Fitting an antibody to a DUF1971 domain

A surface that mixes opposite charges with oily side chains poses a chemical problem: a binder has to cover the nonpolar parts without stranding a charge or crowding its like. The site here, on a DUF1971 domain-containing protein from an uncultured Tateyamaria species, is such a surface, with lysine, arginine and glutamate lying among prolines and aromatic rings. The binder is an antibody Fv with a heavy and a light chain.

Target sequence: MPATRSLPNGVEKYAESPLFAAGKVPESLQKSHSTKSGTYARLVVTAGQVQYFLVGESTRVATINVGDTFVILPMEKHFVQVTDDAEFYLEFCR

Starting antibody: VH: EVQLVESGGGLVQPGGSLRLSCAASGFTISSSYMHWVRQAPGQGLEWVAYISLVYEYTSYADSVKGRFTISADTSKNTAYLQMNSLRAEDTAVYYCARELNDDDPYATEPGIGYWGQGTLVTVSS VL: DIQMTQSPSSLSASVGDRVTITCRASQSIYSYLAWYQQKPGKAPKLLIYSATTLQSGVPSRFSGSRSGTDFTLTISSLQPEDFATYYCQQDLRRNQQITFGQGTKVEIK

Predicted starting complex, target first:
Amino acid sequence: MPATRSLPNGVEKYAESPLFAAGKVPESLQKSHSTKSGTYARLVVTAGQVQYFLVGESTRVATINVGDTFVILPMEKHFVQVTDDAEFYLEFCR
Amino acid sequence: EVQLVESGGGLVQPGGSLRLSCAASGFTISSSYMHWVRQAPGQGLEWVAYISLVYEYTSYADSVKGRFTISADTSKNTAYLQMNSLRAEDTAVYYCARELNDDDPYATEPGIGYWGQGTLVTVSS
Amino acid sequence: DIQMTQSPSSLSASVGDRVTITCRASQSIYSYLAWYQQKPGKAPKLLIYSATTLQSGVPSRFSGSRSGTDFTLTISSLQPEDFATYYCQQDLRRNQQITFGQGTKVEIK
């Protein structure tokens, strides 16, 4: 059983990204990036599918479908690949 | 010190166009969301548009969609609002503004912390 | 669109009074609400962000609170420089629209 990613107790949502519409996901999210120290993110898929990868391994860590969320750890270098119909937003937590 | 200086306001006839500029100093415009907010004489605040260079994303109030375009030129550290098909109800002081910044251009603090002095746009025949 | 209903539209108060201003959101906006002060002829000034967090340099007599979709700005002891118009502002970013309340003018009694 894979380890469950969850927000630590007391970590609360404080900001959101815009909703990234189908076909308009920024290139910056599809290249290596991370959040700063102490900032978690939840990836929320509203259409299509998003695949999450760790930089340096090129191994898909997760596939996130509609109705799923995925916790991005602080400073975790990653990138995403998306289906043509993918729509999603990020919730930032700390 | 963060500063925002708007320019380009003036008197224009209905159906005309203007381009507003917002010269920024004390920060790099790619590090934050930039906003335009307007206020008609004697009225409240109305958000107009924002741009995020990091997300390659713009958003507009319904009242201006299709007529106004927000943009930025990072080499000049300047944001712009191109206003086309102007109407009398677009008459307002237009403020350029910047969100709070906590060193993360992806997850900026909510709240508009820095404002320019405003530039007046009057749309009148 | 998320509507922000701000009340009252105006009020009269004396120096030293406790003043409260409320905003109600038409749907959940979590804590994505800010409060601004504006004096005539000036740009707005951020007072409170994230519903309850005091902006740097803002006097401690200002505070913000949230109960569900109801948000309150409180001035614990009104000072002469606090006579102004106050606005709330929601920013549920995924909805792409930002909305201000209509404002509350605080006048000298």

All structures and binding effects here are predictions from computer models, with nothing measured. Residues are numbered sequentially along each chain, without an antibody numbering scheme. Each round alters the parent, the best design so far, and is judged against it.

Problem: What does light Y32D/R94M, in CDR-L1 and CDR-L3, do to the starting antibody?

Solution: Predicted affinity falls sharply, and the variant cannot be placed reliably. In the parent, light Y32 lies along the target strand from K13 to E16, while light R94 forms a salt bridge with target E16 and a hydrogen bond to target Y89. Losing the ring, adding an acid near E16 and removing the positive charge could each contribute. The parent stays.

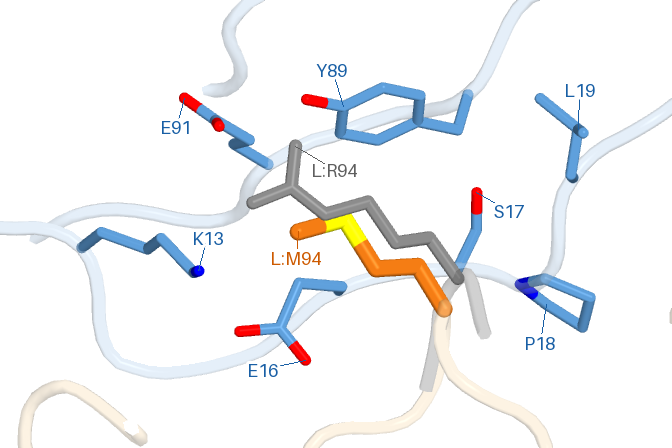
Light R94M near target K13, E16 and Y89, with the old side chain gray, the new one orange and target residues blue. Here and below, any dashes link polar atoms that lie close in one sampled model; the text goes by what most predictions agree on, which may be fewer bonds.

Problem: How does light Y32F/R93K fare in the same loops?

Solution: The modelled interface improves, and this becomes the parent. Light F32 covers the same strand as the tyrosine, so the hydroxyl appears dispensable. Light K93 keeps the positive charge and the contact with target E16, though here it misses target S17 and P18. Heavy Y106 also gains contact with target S28. Neither substitution can be credited alone.

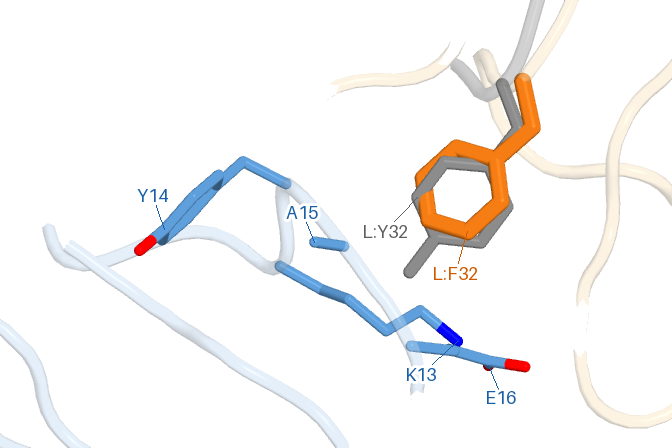
Light Y32F beside target K13, Y14, A15 and E16.

Problem: What follows from heavy T108S in CDR-H3?

Solution: Predicted affinity is higher, and the substitution is carried forward. Threonine and serine both merely graze target A15, so local contacts do not explain the gain. Elsewhere, heavy Y55 picks up contact with target P26. Dropping a methyl group may let the antibody settle a little differently.

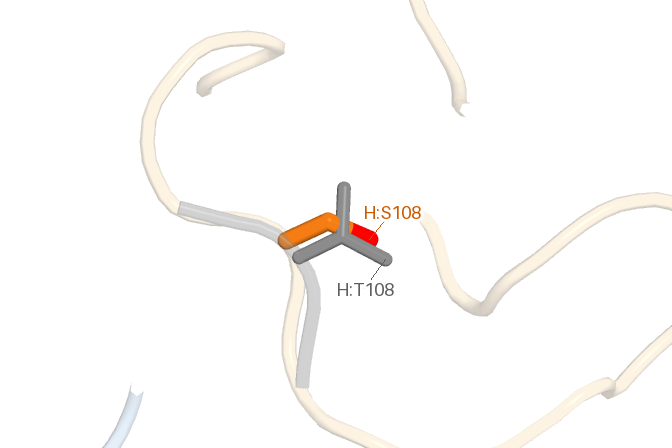
Heavy T108S, with no target residue near enough to be drawn.

Problem: What about its neighbor, with heavy E109D?

Solution: This is predicted to weaken binding greatly, so the parent is kept. The aspartate still forms a salt bridge with target R94 but loses the glutamate's packing against target Y14. Heavy Y55 gains target F92, while heavy Y57 loses target F20 and light Y30 loses target K13. The shorter acid may hold its bridge at the expense of fit elsewhere.

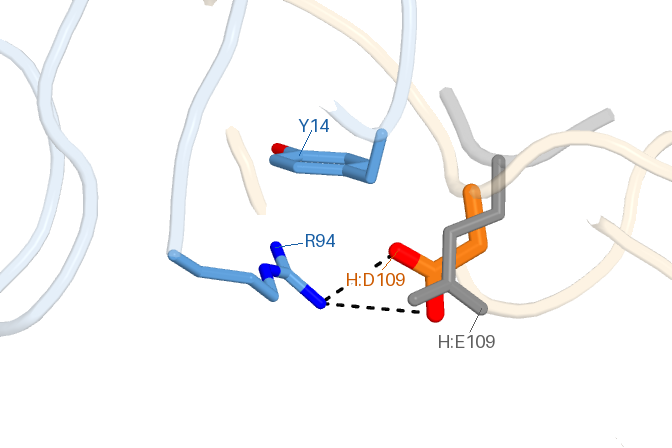
Heavy E109D with target Y14 and R94.

Problem: What happens with heavy D102E/light K93H, one in each CDR3?

Solution: Predicted affinity is lower, and the pair is dropped. Heavy D102 forms salt bridges with target K36 and R94, whereas the glutamate only brushes K36. Light H93 exchanges the lysine's packing against target E16 and S17 for a hydrogen bond to the E16 backbone. Histidine is mostly neutral and may suit this acidic spot less well, but the effects are not separated.

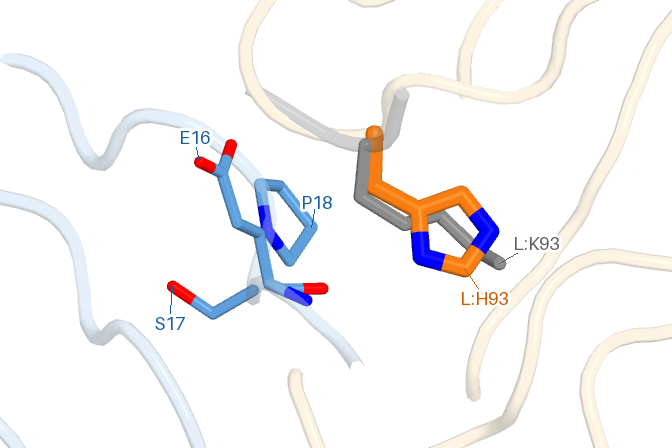
Light K93H near target E16, S17 and P18.

Problem: How does the antibody respond to heavy V54I/light Y30L, in CDR-H2 and CDR-L1?

Solution: The modelled interface deteriorates badly, leaving the parent in place. Heavy I54 keeps the backbone hydrogen bond to target S28, but neighboring heavy Y55 loses target P26. Light L30 scarcely reaches target K13, against which the tyrosine rested. Either extra bulk in CDR-H2 or the missing ring could be responsible.

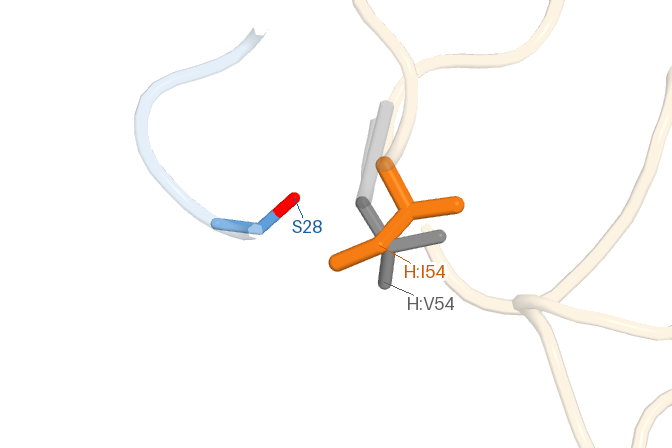
Heavy V54I next to target S28.

Problem: What is the effect of heavy Y55V/light Y30E?

Solution: Predicted affinity falls steeply, and the parent is unchanged. Heavy Y55 spans target S17, P18, F20, P26 and L29, a largely nonpolar patch between a loop and a helix; valine reaches only P18 and F20. Light E30 forms a salt bridge with target K13 but sits near the like charge of target E16. The antibody shifts, losing its hydrogen bonds to target S28 and Y89 and the contact of heavy D104 with target K36. The new bridge apparently cannot offset all this.

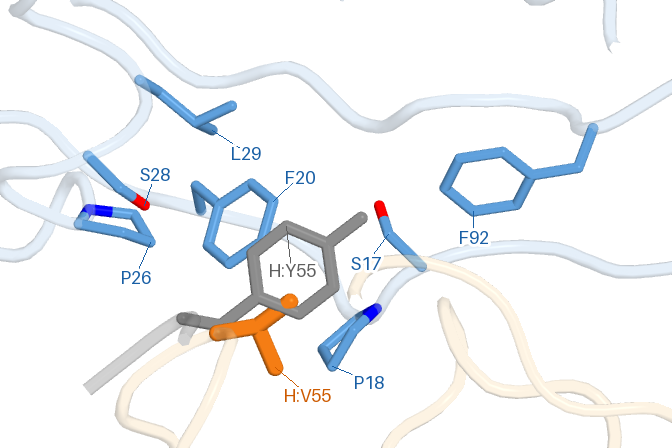
Heavy Y55V among target S17, P18, F20, P26 and L29.

Problem: What does the charge reversal light R94E do?

Solution: Predicted affinity is far lower, with no dependable binding arrangement, and the arginine stays. Although light R94 lies near the positive target K13, it pairs with target E16 and hydrogen bonds to target Y89 and, through the backbone, target S17. Glutamate would likely repel E16. Together with the earlier methionine variant, this suggests that the arginine's partnerships outweigh its awkward neighbor.

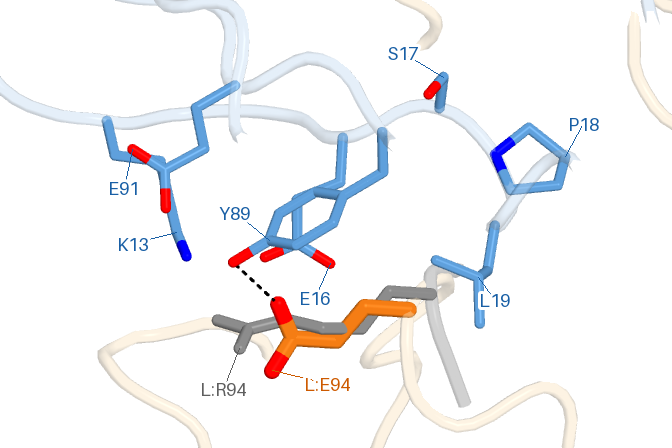
Light R94E near target K13, E16, S17 and Y89.

Problem: How does heavy Y57E/Y106F, in CDR-H2 and CDR-H3, compare?

Solution: The pair is predicted to weaken binding substantially and is set aside. Heavy F106 nestles against target S28, L29, H33 and F92, where the tyrosine makes only glancing contact. Heavy E57, however, keeps target P18 and loses target F20. A charge replacing a ring on that nonpolar loop is a plausible cost, though neither substitution is tested alone.

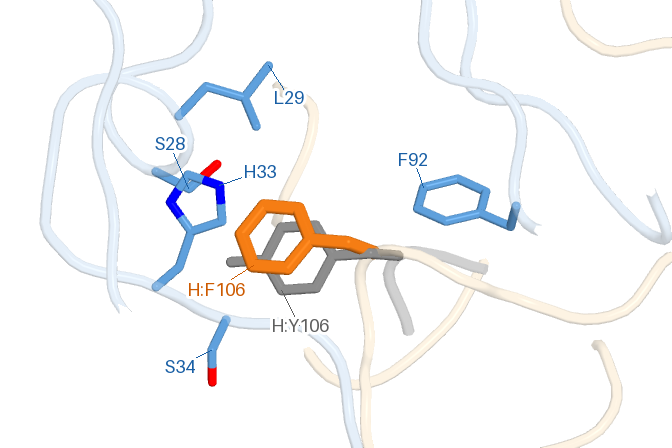
Heavy Y106F with target S28, L29, H33 and F92.

Problem: What comes of light Y30F on its own?

Solution: Predicted affinity is about the same, so the parent remains. Phenylalanine rests against target K13 as tyrosine does, suggesting that the ring matters more than the hydroxyl. Elsewhere, heavy Y106 gains a hydrogen bond to target S28 and heavy Y55 loses target L29.

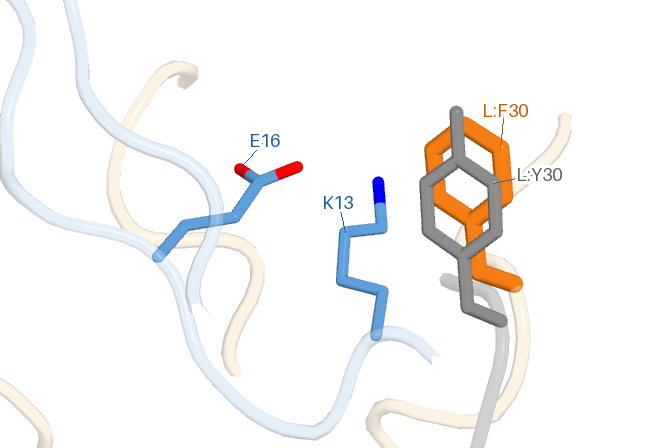
Light Y30F beside target K13 and E16.

Problem: What if CDR-L1 carries light Y30E/F32Y?

Solution: Predicted affinity drops heavily, no trustworthy complex emerges, and the parent stands. In the parent, both rings lie against the target strand that bears K13 and E16. Light Y32 fits there in the starting antibody, so suspicion falls more on light E30, which removes a ring and could bring an acid near E16.

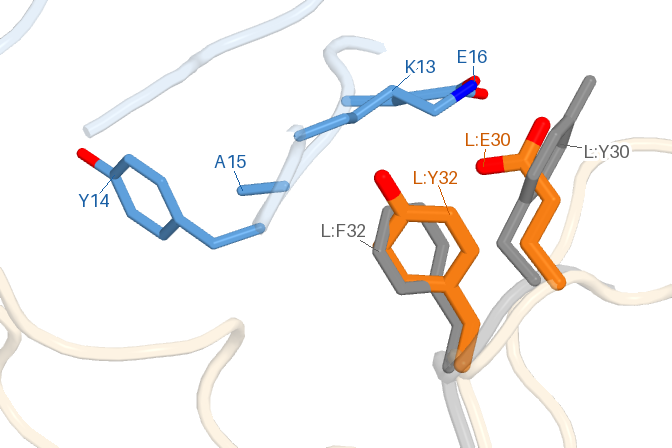
Light Y30E/F32Y, overlaid on the parent's pose, with target K13, Y14, A15 and E16.

Problem: What does light L92Y do in CDR-L3?

Solution: The modelled interface deteriorates markedly, and leucine is retained. Leucine sits against target E16, whereas tyrosine only skims target K13 and E16. Light K93 and R94 gain polar contacts with E16, but light F32 loses that residue and heavy Y57 loses target F20. The bulky ring may disturb the surrounding packing.

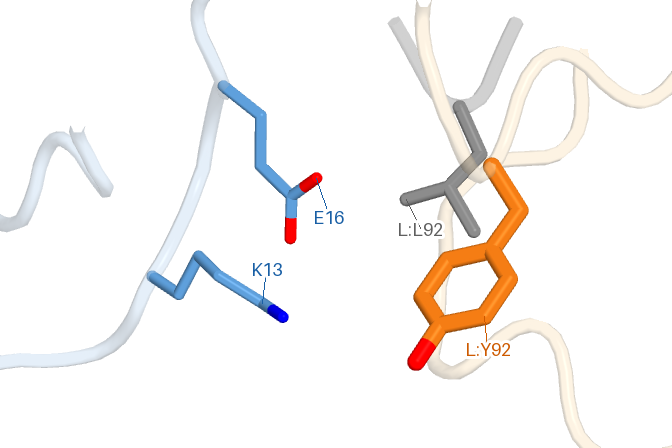
Light L92Y near target K13 and E16.

Problem: Where does heavy Y55T/light Y30H lead?

Solution: Predicted affinity is much lower, the variant's placement is uncertain, and the parent is kept. Threonine, like valine, is probably too short to span the target patch from P18 to L29. Histidine puts a smaller, more polar ring by target K13. Both positions change together, so their shares are unknown.

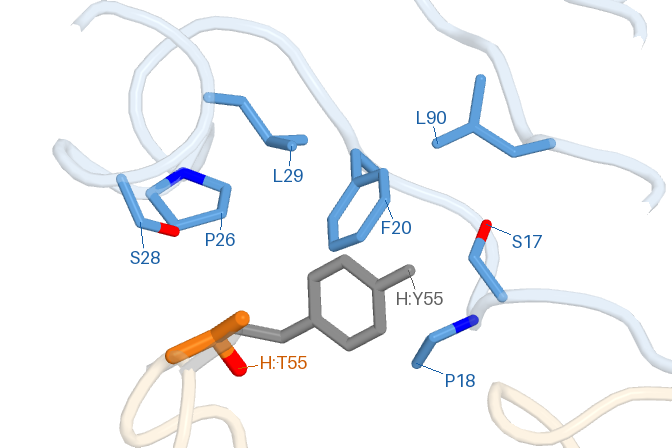
Heavy Y55T, overlaid on the parent's pose, with target P18, F20, P26 and L29.

Problem: How does heavy A107W/light K93Y turn out?

Solution: It is predicted to weaken binding severely, with no convincing pose, and is discarded. Heavy A107 tucks against target Y14 and F92, where tryptophan may well lack room. Light Y93 also removes a positive charge beside target E16. Either could account for the loss.

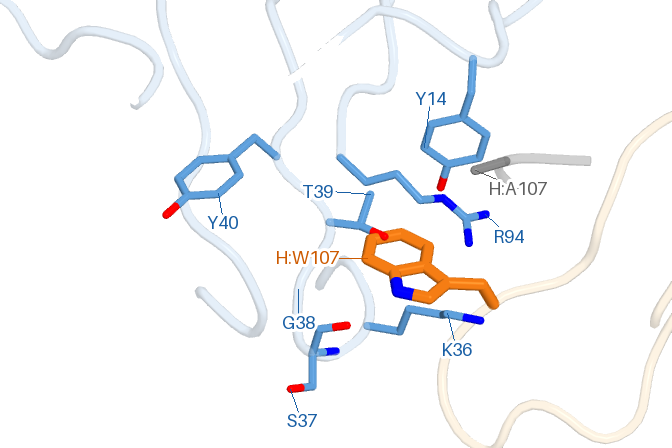
Heavy A107W, overlaid on the parent's pose, with target Y14, K36, Y40 and R94.

Problem: What does a positive charge bring in light L92R?

Solution: Predicted affinity is essentially unchanged, and the parent stays. Light R92 lies against target E16 and forms a salt bridge with it, while approaching the like charge of target K13. Light R94 meanwhile loses both its bridge to E16 and its closeness to K13. One arginine seems simply to take over from the other.

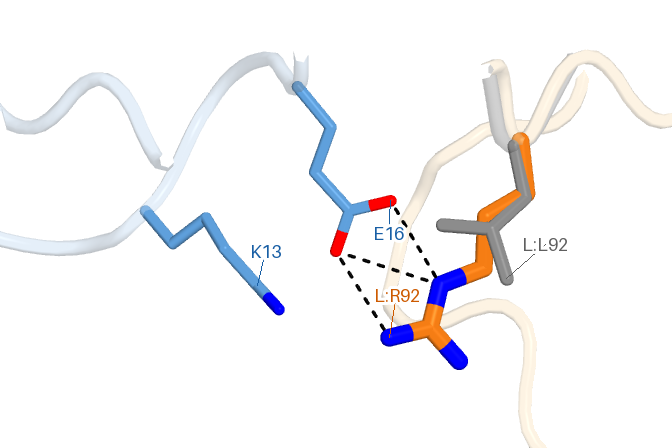
Light L92R with target K13 and E16.

Problem: What results from heavy Y33K/E56I, in CDR-H1 and CDR-H2?

Solution: Predicted affinity falls a long way, the models give no reliable placement, and the pair is not kept. Heavy Y33 makes only light contact with target E16, S17 and P18, though it may support nearby loops. Heavy E56 rests on target P26 and hydrogen bonds to the backbone of target E27, despite their like charges. Isoleucine's side chain cannot hydrogen bond, but the cause remains unresolved.

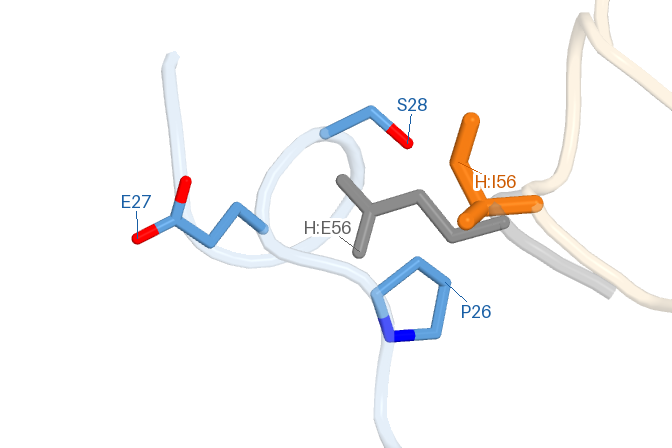
Heavy E56I, overlaid on the parent's pose, with target P26, E27 and S28.

Problem: What happens with heavy D102E/light Q96P, again one in each CDR3?

Solution: Predicted affinity rises, and this becomes the parent. The contacts do not explain it: heavy position 102 gives up its salt bridges to target K36 and R94, light position 96 its faint touch on target L19, and neither new residue engages the target consistently. Proline might stiffen CDR-L3. Since heavy D102E also appears in a pair with lower predicted affinity, the gain belongs to the combination.

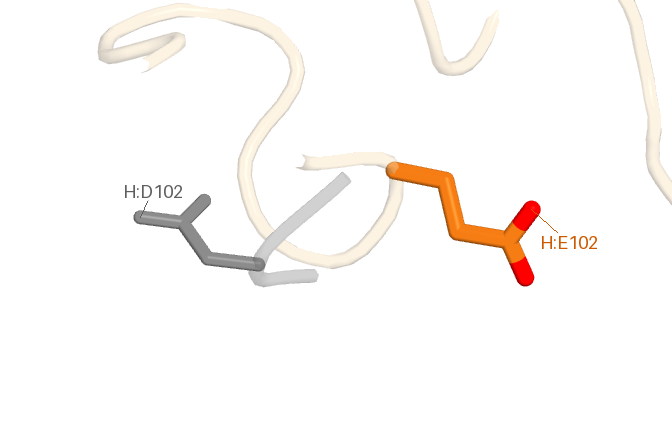
Heavy D102E, with the earlier binder overlaid on the new pose and no target residue near enough to be drawn.

Problem: How does light L92S fare?

Solution: Predicted affinity is lower, so leucine stays. Serine hydrogen bonds to target E16, which leucine only grazes in this parent, but heavy Y55 loses target L29. Set beside tyrosine and arginine, this suggests that the position suits a longer, flexible side chain better than a small one or a broad ring.

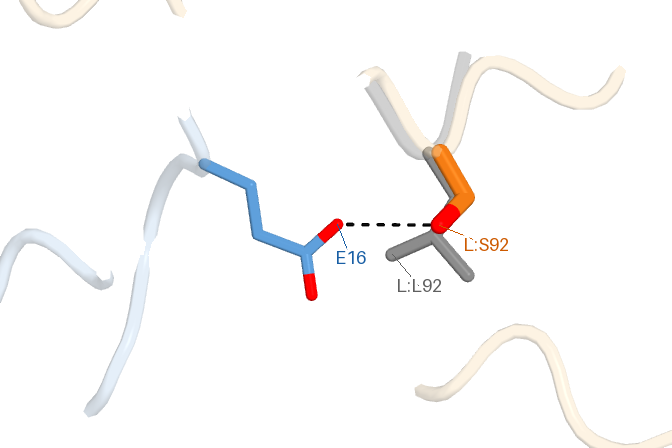
Light L92S beside target E16.

The best design overall carries heavy D102E/T108S and light Y32F/R93K/Q96P. Its predicted affinity is far higher than that of the starting antibody, and its interface is modelled with confidence.

Final antibody: VH: EVQLVESGGGLVQPGGSLRLSCAASGFTISSSYMHWVRQAPGQGLEWVAYISLVYEYTSYADSVKGRFTISADTSKNTAYLQMNSLRAEDTAVYYCARELNEDDPYASEPGIGYWGQGTLVTVSS VL: DIQMTQSPSSLSASVGDRVTITCRASQSIYSFLAWYQQKPGKAPKLLIYSATTLQSGVPSRFSGSRSGTDFTLTISSLQPEDFATYYCQQDLKRNPQITFGQGTKVEIK

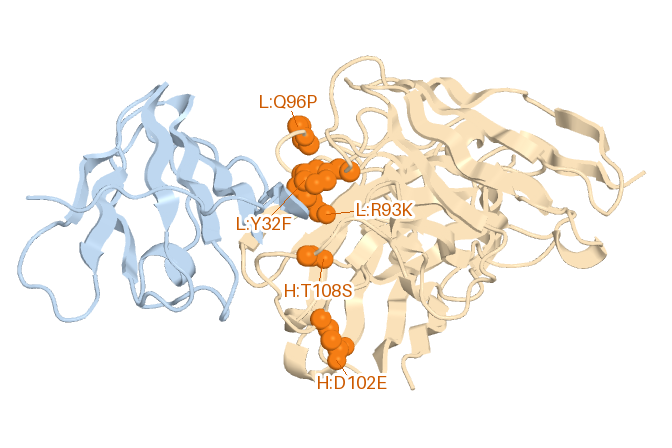
The final complex, with the target pale blue, the antibody pale orange and side chains that differ from the start shown as orange spheres.

What does this target want from a binder? The predictions favor aromatic cover in two regions. Heavy Y55 and Y57 lie over the nonpolar patch around target P18 and F20, with heavy V54 and E56 hydrogen bonding at the adjoining helix. Light positions 30 and 32 lay rings along the target strand from K13 to E16, and phenylalanine serves at either.

They also favor well-placed charges: light R94 against target E16 and Y89, with light K93 alongside, and the full length of heavy E109 to reach target R94 while resting on target Y14. Small residues appear to suit heavy 107 and 108, and leucine or arginine suits light 92.

The predictions argue against acids near target E16, a shorter acid at heavy 109, and tyrosine or serine at light 92. With less certainty, because the evidence comes from paired substitutions, they discourage replacing the main rings with small or charged side chains and adding bulk at heavy 107. A new salt bridge or hydrogen bond is not enough by itself to raise predicted affinity when contacts elsewhere give way.